The target is an Arm DNA-binding domain-containing protein from Parabacteroides, and the sequence used here may be a single domain of it. Its site is a mostly helical surface mixing hydrophobic and polar side chains, which a 71-residue minibinder meets with its second and third helices.

Target sequence: MKRQTFNVLFFIRKTRTVKSGETPIMLRITIQGQLAEMQLKRTVKPELWSQAKERCTGKDSKSVEVNRYLESIKLRLYEIHRTLEDENKLINPMEIKRRFLGLDEKHKMFFEVFQEHNDKCRELIGKDYAKVTVSRFDTCLKYFKEMLLKQYHLKDIPMKEINNAIIQDYILTLKLRRK

Starting binder: MERPIREFERLLRKILKKYGVSPKQQKIYVFLFKASFKFQISDFKTEEEADKVMENLLKILDITFKAIYNN

Computed backbone of the complex, before any changes:
């Protein structure tokens, strides 16, 4: 079996300067002649960028932060690539990009989001309606959390990982909790 | 209580479409929150009580999905 090449390139396009003299840092993923590109969430002054080193050359706090960000991105991409290899799946740049973008969305955890917003909604909705709705919704969140811990050994779950099987187990839990 | 449940589902789908939730994820979220809504209203005697919970729960869901999908 031939080894697949897997290359991660950080670069800038000097013709794409967008603000006060800075340009976005770009990412290119290449596997076996296929590629995917995306813009990263950092900018750099072109004079502080080393394309040979694929990083900032400055010692200022921004350059240090940008270089740590780029290192973090590279580690995440290599981990995704390793995971796909372990799953014995076909690997291409668009799949790595899709998983990379999905990991950012995966960071939005269900209970982290809904518990915080439920608490905020108490302050915004009239007391009579907010009290009843928030209390009953809290009970539903509690039962979902208990089911996830007991049956799936999870304290929380990414929003995108909730599937029909989990919801069917939740529904069964709700039926068993009915008086 | 079938009318409040049907109306809840319809309005939740409208919220999810407003924030650009994919059709696949819409089905998942509707399934989840419809089950939650049914449980929340299971001991109510009037549709008026269910309608009040529906209105407030949809406000919570609207705010939450806005925060998730418009960040």
């Amino acid at each position: 079996m031939k080894r697949q090449t897997f290359n991660v390139l950080f670069f800038i396009r000097k013709t794409r300067t967008v603000k006060s003299g800075e340009t976005p840092i770009m990412l290119r993923i290449t596997i076996q002649g296929q590629l995917a590109e995306m813009q990263l969430k950092r900018t750099v002054k072109p004079e502080l960028w080393s394309q040979a080193k694929e990083r900032c050359t400055g010692k200022d706090s921004k350059s240090v932060e940008v270089n740590r960000y780029l290192e973090s991105i590279k580690l995440r991409l290599y981990e995704i690539h390793r995971t796909l290899e372990d799953e014995n799946k076909l690997i291409n740049p668009m799949e790595i990009k899709r998983r990379f973008l999905g990991l950012d969305e995966k960071h939005k955890m269900f209970f982290e989001v809904f518990q915080e917003h439920n608490d905020k909604c108490r302050e915004l909705i009239g007391k009579d309606y907010a009290k009843v709705t928030v209390s009953r919704f809290d009970t539903c969140l509690k039962y979902f959390k208990e089911m996830l811990l007991k049956q799936y050994h999870l304290k929380d779950i990414p929003m995108k990982e909730i599937n029909n099987a989990i919801i069917q187990d939740y529904i069964l839990t709700l039926k068993l909790r009915r008086k | 209580m079938e009318r409040p449940i049907r109306e809840f589902e319809r309005l939740l789908r409208k919220i999810l479409k407003k924030y650009g939730v994919s059709p696949k994820q819409q089905k998942i979220y509707v399934f989840l929150f419809k089950a939650s809504f049914k449980f929340q209203i299971s001991d109510f005697k009037t549709e008026e009580e269910a309608d009040k919970v529906m209105e407030n729960l949809l406000k919570i869901l609207d705010i939450t999905f806005k925060a998730i999908y418009n960040n």

All structures and outcomes here come from computer prediction rather than measurement. Each candidate is compared with the template, the best design so far. Below, residues numbered up to 71 are the binder's, and higher numbers are the target's. Edits come in pairs, so neither alone can take the credit or blame.

## Candidate 1

Problem: Loop residue F44 rests on R136, while N56 in helix 3 touches T133 and hydrogen-bonds to the Y129 backbone. Is predicted binding worse or better with F44→Y + N56→F?

Solution: Far worse. The model cannot place the binder reliably. Phenylalanine cannot make asparagine's side-chain hydrogen bond, which may contribute.

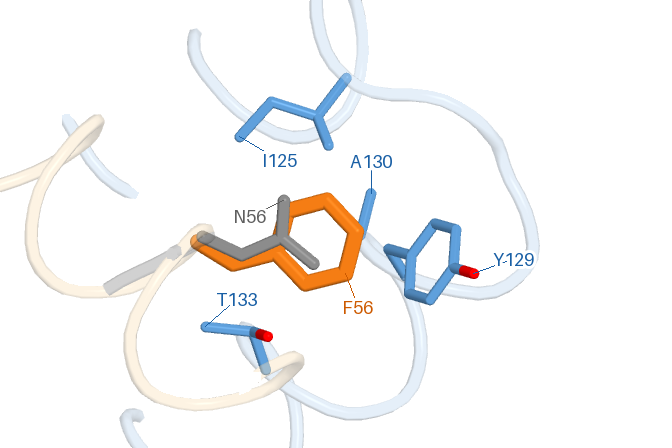
N56→F overlaid on the earlier pose near Y129 and T133, with the old side chain gray, the new one orange and target residues blue. Dashes in these pictures mark polar contacts in a single prediction; the description keeps to bonds found in a majority of the models.

## Candidate 2

Problem: F31 in helix 2 lies against I167, Q168 and I171; K59 in helix 3 has no lasting contact. What does F31→K + K59→L do to the modelled interaction?

Solution: It tightens it greatly, and this becomes the template. The binder shifts: K31 hydrogen-bonds to N164 while touching I167, L59 meets I125, F39 reaches R178 and Q40 reaches F137. Lysine's greasy stem and polar tip plausibly suit this mixed patch.

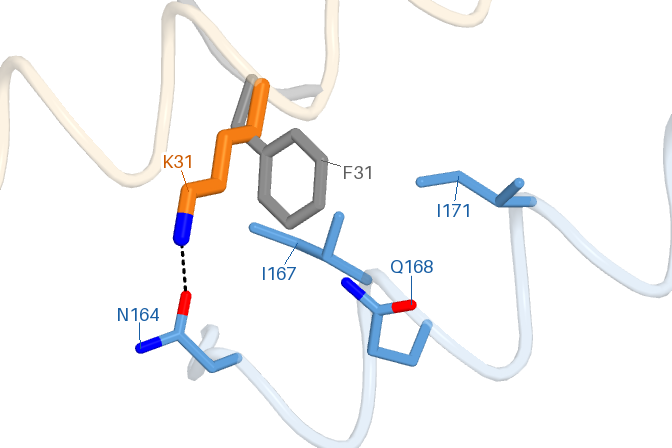
F31→K beside N164, I167, Q168 and I171.

## Candidate 3

Problem: Near the binder's C-terminus, A67 grazes H117 and N71 grazes K108. How does A67→E + N71→D compare with the template in predicted affinity?

Solution: It falls far short, with no dependable pose. Acids near lysine and histidine look reasonable, and the faint original contacts do not explain the result.

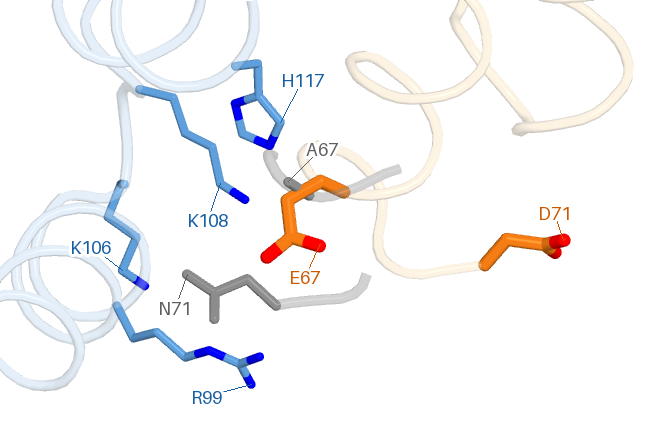
A67→E + N71→D with K106, K108 and H117.

## Candidate 4

Problem: K31 hydrogen-bonds to N164 and touches I167. N56 now sits against Y129 and T133, hydrogen-bonding to the latter. Is computed binding worse or better with K31→Q + N56→L?

Solution: Much worse, and the binder's placement is uncertain. A second hydrophobic replacement at 56 suggests that its polar group matters, though losing lysine's reach and charge could also be responsible.

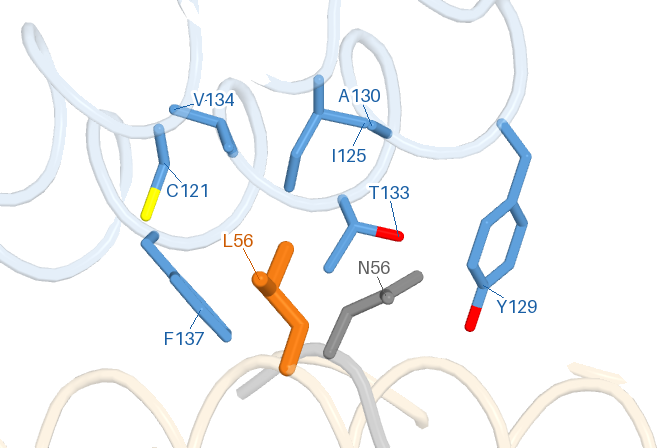
N56→L near Y129, A130 and T133.

## Candidate 5

Problem: A35 in helix 2 only brushes I171 and L174, as N71 does K108. What is A35→V + N71→Y expected to do to the interaction?

Solution: It loosens it sharply, leaving no credible arrangement. Both side chains grow, and a light contact need not mean there is room to spare.

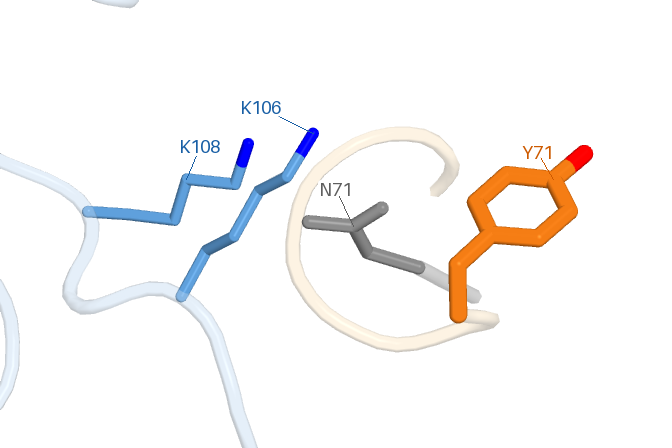
N71→Y overlaid on the earlier pose near K106 and K108.

## Candidate 6

Problem: A35 sits just within reach of I171 and L174, and I60 in helix 3 presses on C121 and F137. How does A35→I + I60→L compare in predicted affinity?

Solution: It falls well below the template, again without a reliable pose. Branched side chains at 35 may crowd the target helix, although leucine's different shape at 60 is another suspect.

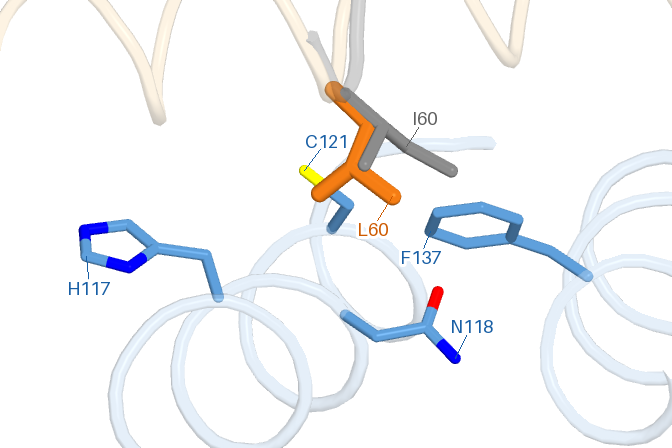
I60→L overlaid on the earlier pose near C121 and F137.

## Candidate 7

Problem: S36 in helix 2 touches C140, and T64 in helix 3 lies against F114 and H117. Is modelled binding worse or better with S36→T + T64→V?

Solution: Worse. T36 adds contact with F137 and a hydrogen bond to Y170, and V64 keeps both partners, but Q40 loses F137. Threonine's extra methyl may displace its neighbor.

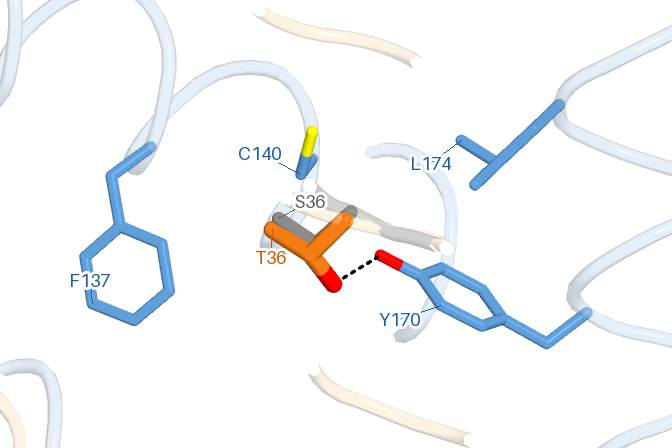
S36→T among F137, C140, Y170 and L174.

## Candidate 8

Problem: S36 rests on C140, and F44 on R136. What does S36→G + F44→E do to the predicted interaction?

Solution: It loosens it greatly. E44 forms a salt bridge with R136, but D43 loses its own. G36 hardly reaches C140, and Q40 leaves F137. Glycine probably underfills the spot and destabilizes the helix, while the salt bridge is merely swapped.

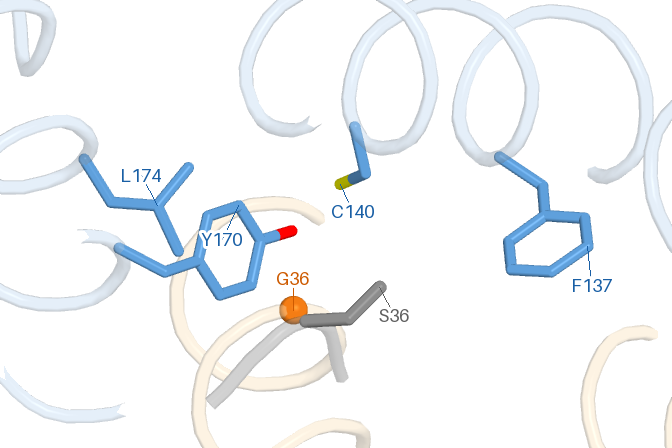
S36→G with F137, C140, Y170 and L174.

## Candidate 9

Problem: Q25 in helix 2 skims M159 and K160; I68 in helix 3 nestles against K108, V113 and M159. How does Q25→W + I68→L compare in computed affinity?

Solution: It falls far short, and the model finds no convincing complex. Tryptophan's bulk or leucine's altered branching could be at fault; the contacts cannot tell us.

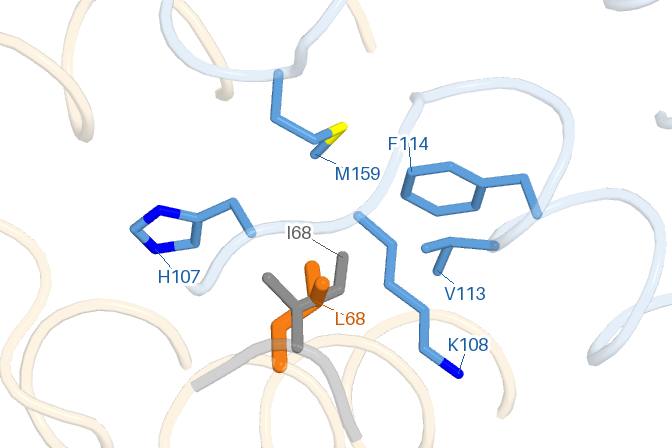
I68→L near K108, V113 and M159.

## Candidate 10

Problem: Q40 in helix 2 touches R136, F137 and C140, with a backbone hydrogen bond to R136. F44 also leans on R136. Is predicted binding worse or better with Q40→M + F44→M?

Solution: Better, and both edits enter the template. M40 keeps those contacts and adds T133, while M44 only grazes V132 and R136. A flexible, nonpolar chain likely suits the F137 and C140 surface better than an amide.

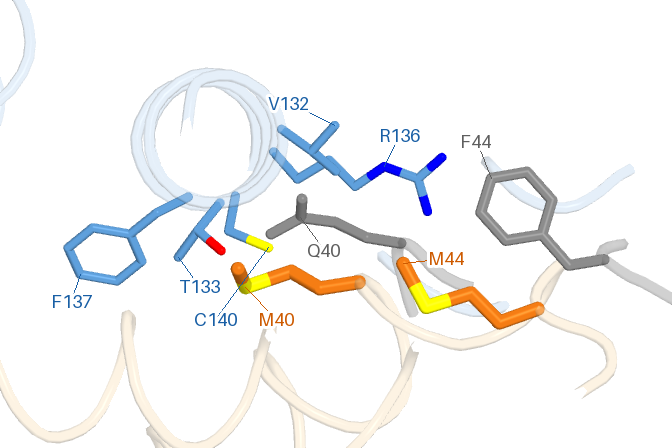
Q40→M + F44→M with V132, T133, R136, F137 and C140.

## Candidate 11

Problem: In helix 3, V53 scarcely reaches T133, and T64 contacts V113, F114 and H117. What does V53→E + T64→P do to the modelled interaction?

Solution: It tightens it, giving a new template. E53 makes a salt bridge with R136, and both E53 and N56 hydrogen-bond to T133. P64 keeps F114 and H117, F39 gains R177 and S42 gains R178. M40 loses T133 and its bond to R136, and Y29 loses its bond to M159. The new polar links may outweigh these losses; proline usually strains a helix, and its role is unclear.

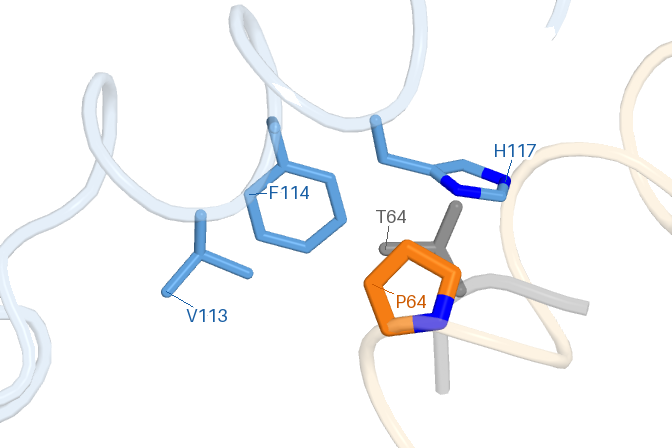
T64→P beside V113, F114 and H117.

## Candidate 12

Problem: S36 touches C140 and now hydrogen-bonds to Y170; P64 sits on F114 and H117. How does S36→I + P64→H compare in expected affinity?

Solution: It falls short. I36 touches F137, C140 and Y170 but cannot keep the hydrogen bond. H64 bonds to N118, yet A35 loses Y170, L59 loses Y129 and I60 loses its backbone bond to H117. The larger residues may disturb the seating of both helices.

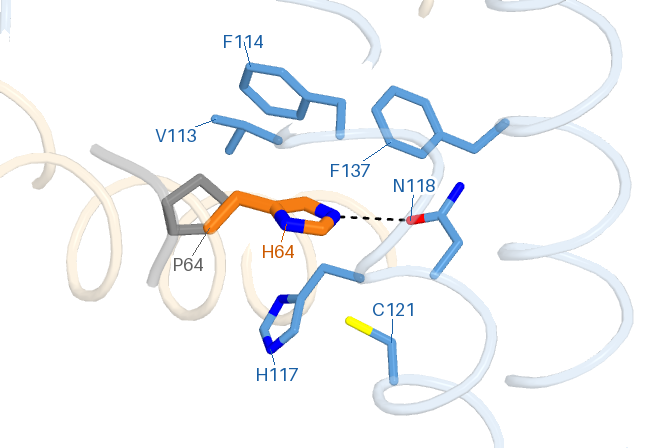
P64→H with F114, H117 and N118.

## Candidate 13

Problem: M40 covers R136, F137 and C140, and L61 in helix 3 contacts F114 and F137. Is predicted binding worse or better with M40→W + L61→M?

Solution: Worse. W40 keeps the same partners and hydrogen-bonds to the R136 backbone, but M61 loses F114 and N56 loses A130. Leucine may fit between the two aromatic rings more snugly.

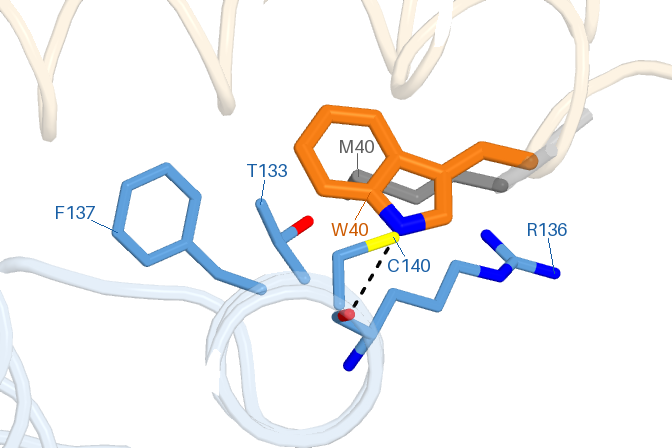
M40→W with T133, R136, F137 and C140.

## Candidate 14

Problem: M40 lies across R136, F137 and C140, and P64 against F114 and H117. What does M40→L + P64→F do to the computed interaction?

Solution: It loosens it. L40 misses F137, and F64 leaves H117 for F110, V113, F114 and M159. D43 regains its salt bridge, but F39 loses R177, L59 loses Y129 and I60 loses its bond to H117. The ring's new contacts seem to come at its neighbors' expense.

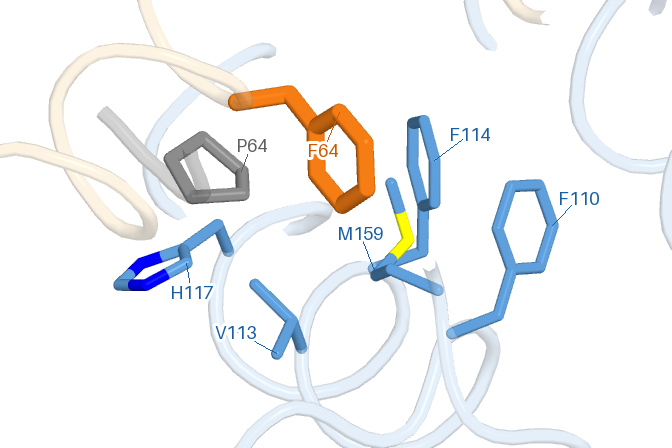
P64→F among F110, V113, F114, H117 and M159.

## Candidate 15

Problem: I28 in helix 2 touches I162, N163 and I167, and I63 in helix 3 touches H117. How does I28→T + I63→M compare in predicted affinity?

Solution: It matches the template closely and is not carried forward. T28 keeps only I162, and M63 still meets H117, suggesting some tolerance at both positions.

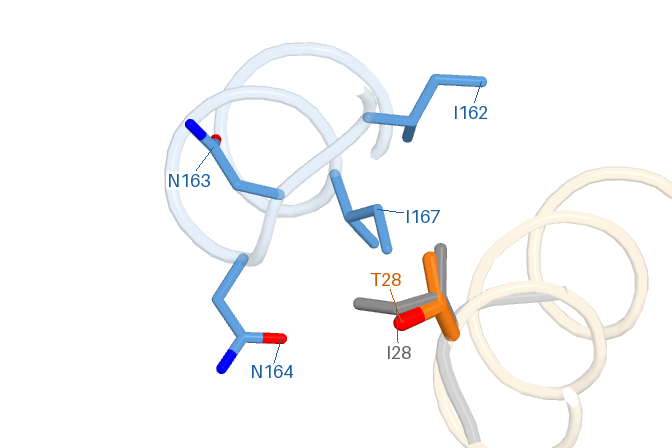
I28→T near I162, N163, N164 and I167.

## Candidate 16

Problem: I60 contacts C121, Y129, T133, V134 and F137, with a backbone bond to H117. P64 rests on F114 and H117. Is modelled binding worse or better with I60→W + P64→L?

Solution: Worse. L64 adds V113 and a backbone bond to H117. W60 turns toward N118, R122 and I125, abandoning Y129, T133 and F137, while N56, L59 and L61 each lose contact with a partner. Tryptophan is probably too large for isoleucine's pocket.

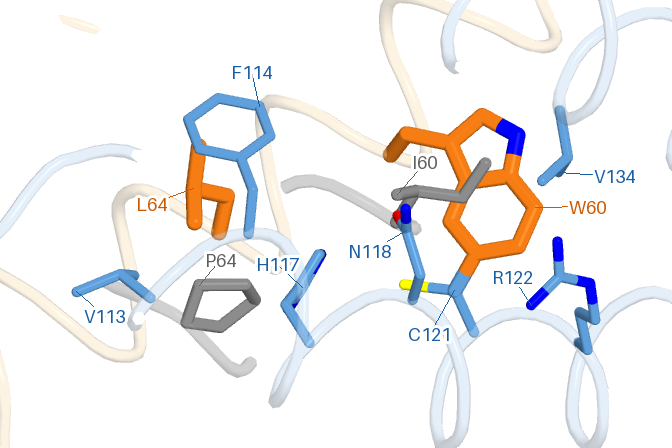
I60→W + P64→L with F114, H117, N118, C121 and R122.

## Candidate 17

Problem: F39 in helix 2 spans C140, Y143, L174 and R177, and I60 fills the space by C121, V134 and F137. What does F39→L + I60→W do to the predicted interaction?

Solution: It loosens it. L39 no longer reaches R177. W60 touches H117, N118, C121 and Y129, but both it and L61 again lose F137. The repeat supports the idea that tryptophan pushes helix 3 off that ring.

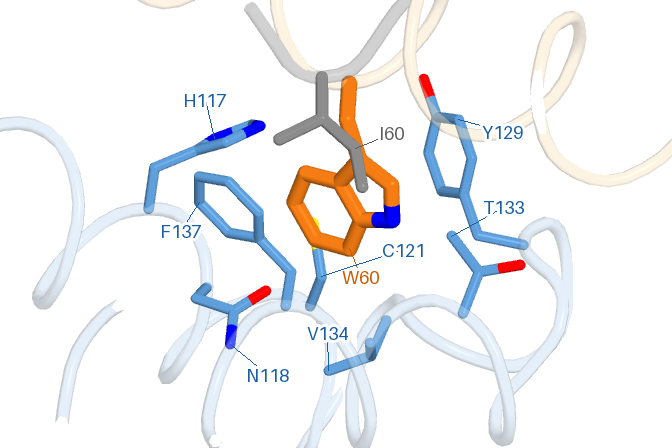
I60→W with H117, N118, C121, Y129 and F137.

## Candidate 18

Problem: L61 touches F114 and F137, and P64 touches F114 and H117. How does L61→V + P64→N compare in computed affinity?

Solution: It falls short. V61 makes no lasting contact, probably because it is too short. N64 keeps proline's partners, but L59 and I60 lose Y129, and I60's bond to H117 goes too.

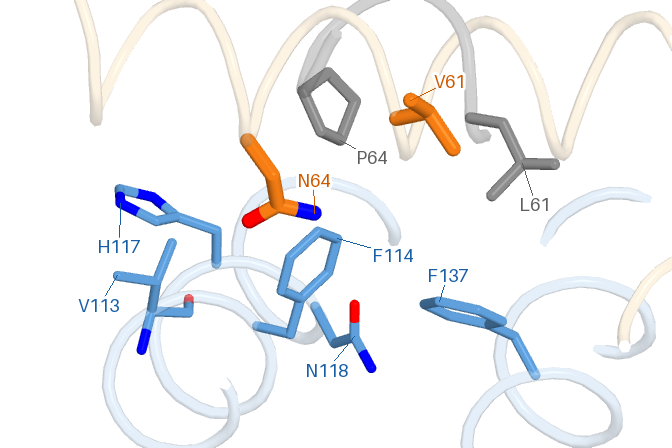
L61→V + P64→N with F114, H117 and F137.

## What the target wants

The best design is candidate 11, predicted to bind far better than the start, with a confidently modelled interface. It carries F31→K + Q40→M + F44→M + V53→E + K59→L + T64→P.

Final binder: MERPIREFERLLRKILKKYGVSPKQQKIYVKLFKASFKFMISDMKTEEEADKEMENLLLILDIPFKAIYNN

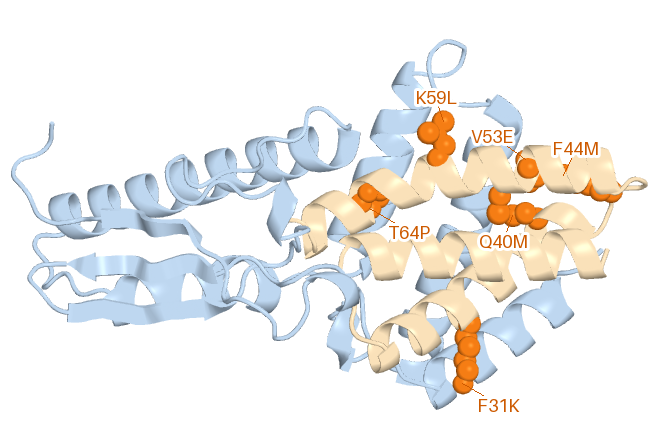
The final complex, with the target pale blue, the binder pale orange and side chains that differ from the start as orange spheres.

The predictions favor a closely fitted hydrophobic core. Binder residues L32, F33, L57, L61 and F65, of which only L61 was varied, cover the target's F110, F114, F137 and F144. They favor isoleucine at 60 and flexible methionine at 40 against F137, an aromatic ring at 39 reaching R177, and leucine at 59 beside Y129.

Around that core, the models prefer polar partners: K31 for N164, N56 for T133, and E53 for T133 and R136. Small residues suit 35 and 36, with serine bonding to Y170, and compact proline features in the best pairing at 64. Positions 28 and 63 appear more forgiving.

With the caution that every edit had a partner, the predictions argue against branching at 35, glycine or branching at 36, hydrophobic residues at 56, tryptophan at 60, and replacing L61 or P64. Extra contacts at one position often come with losses nearby.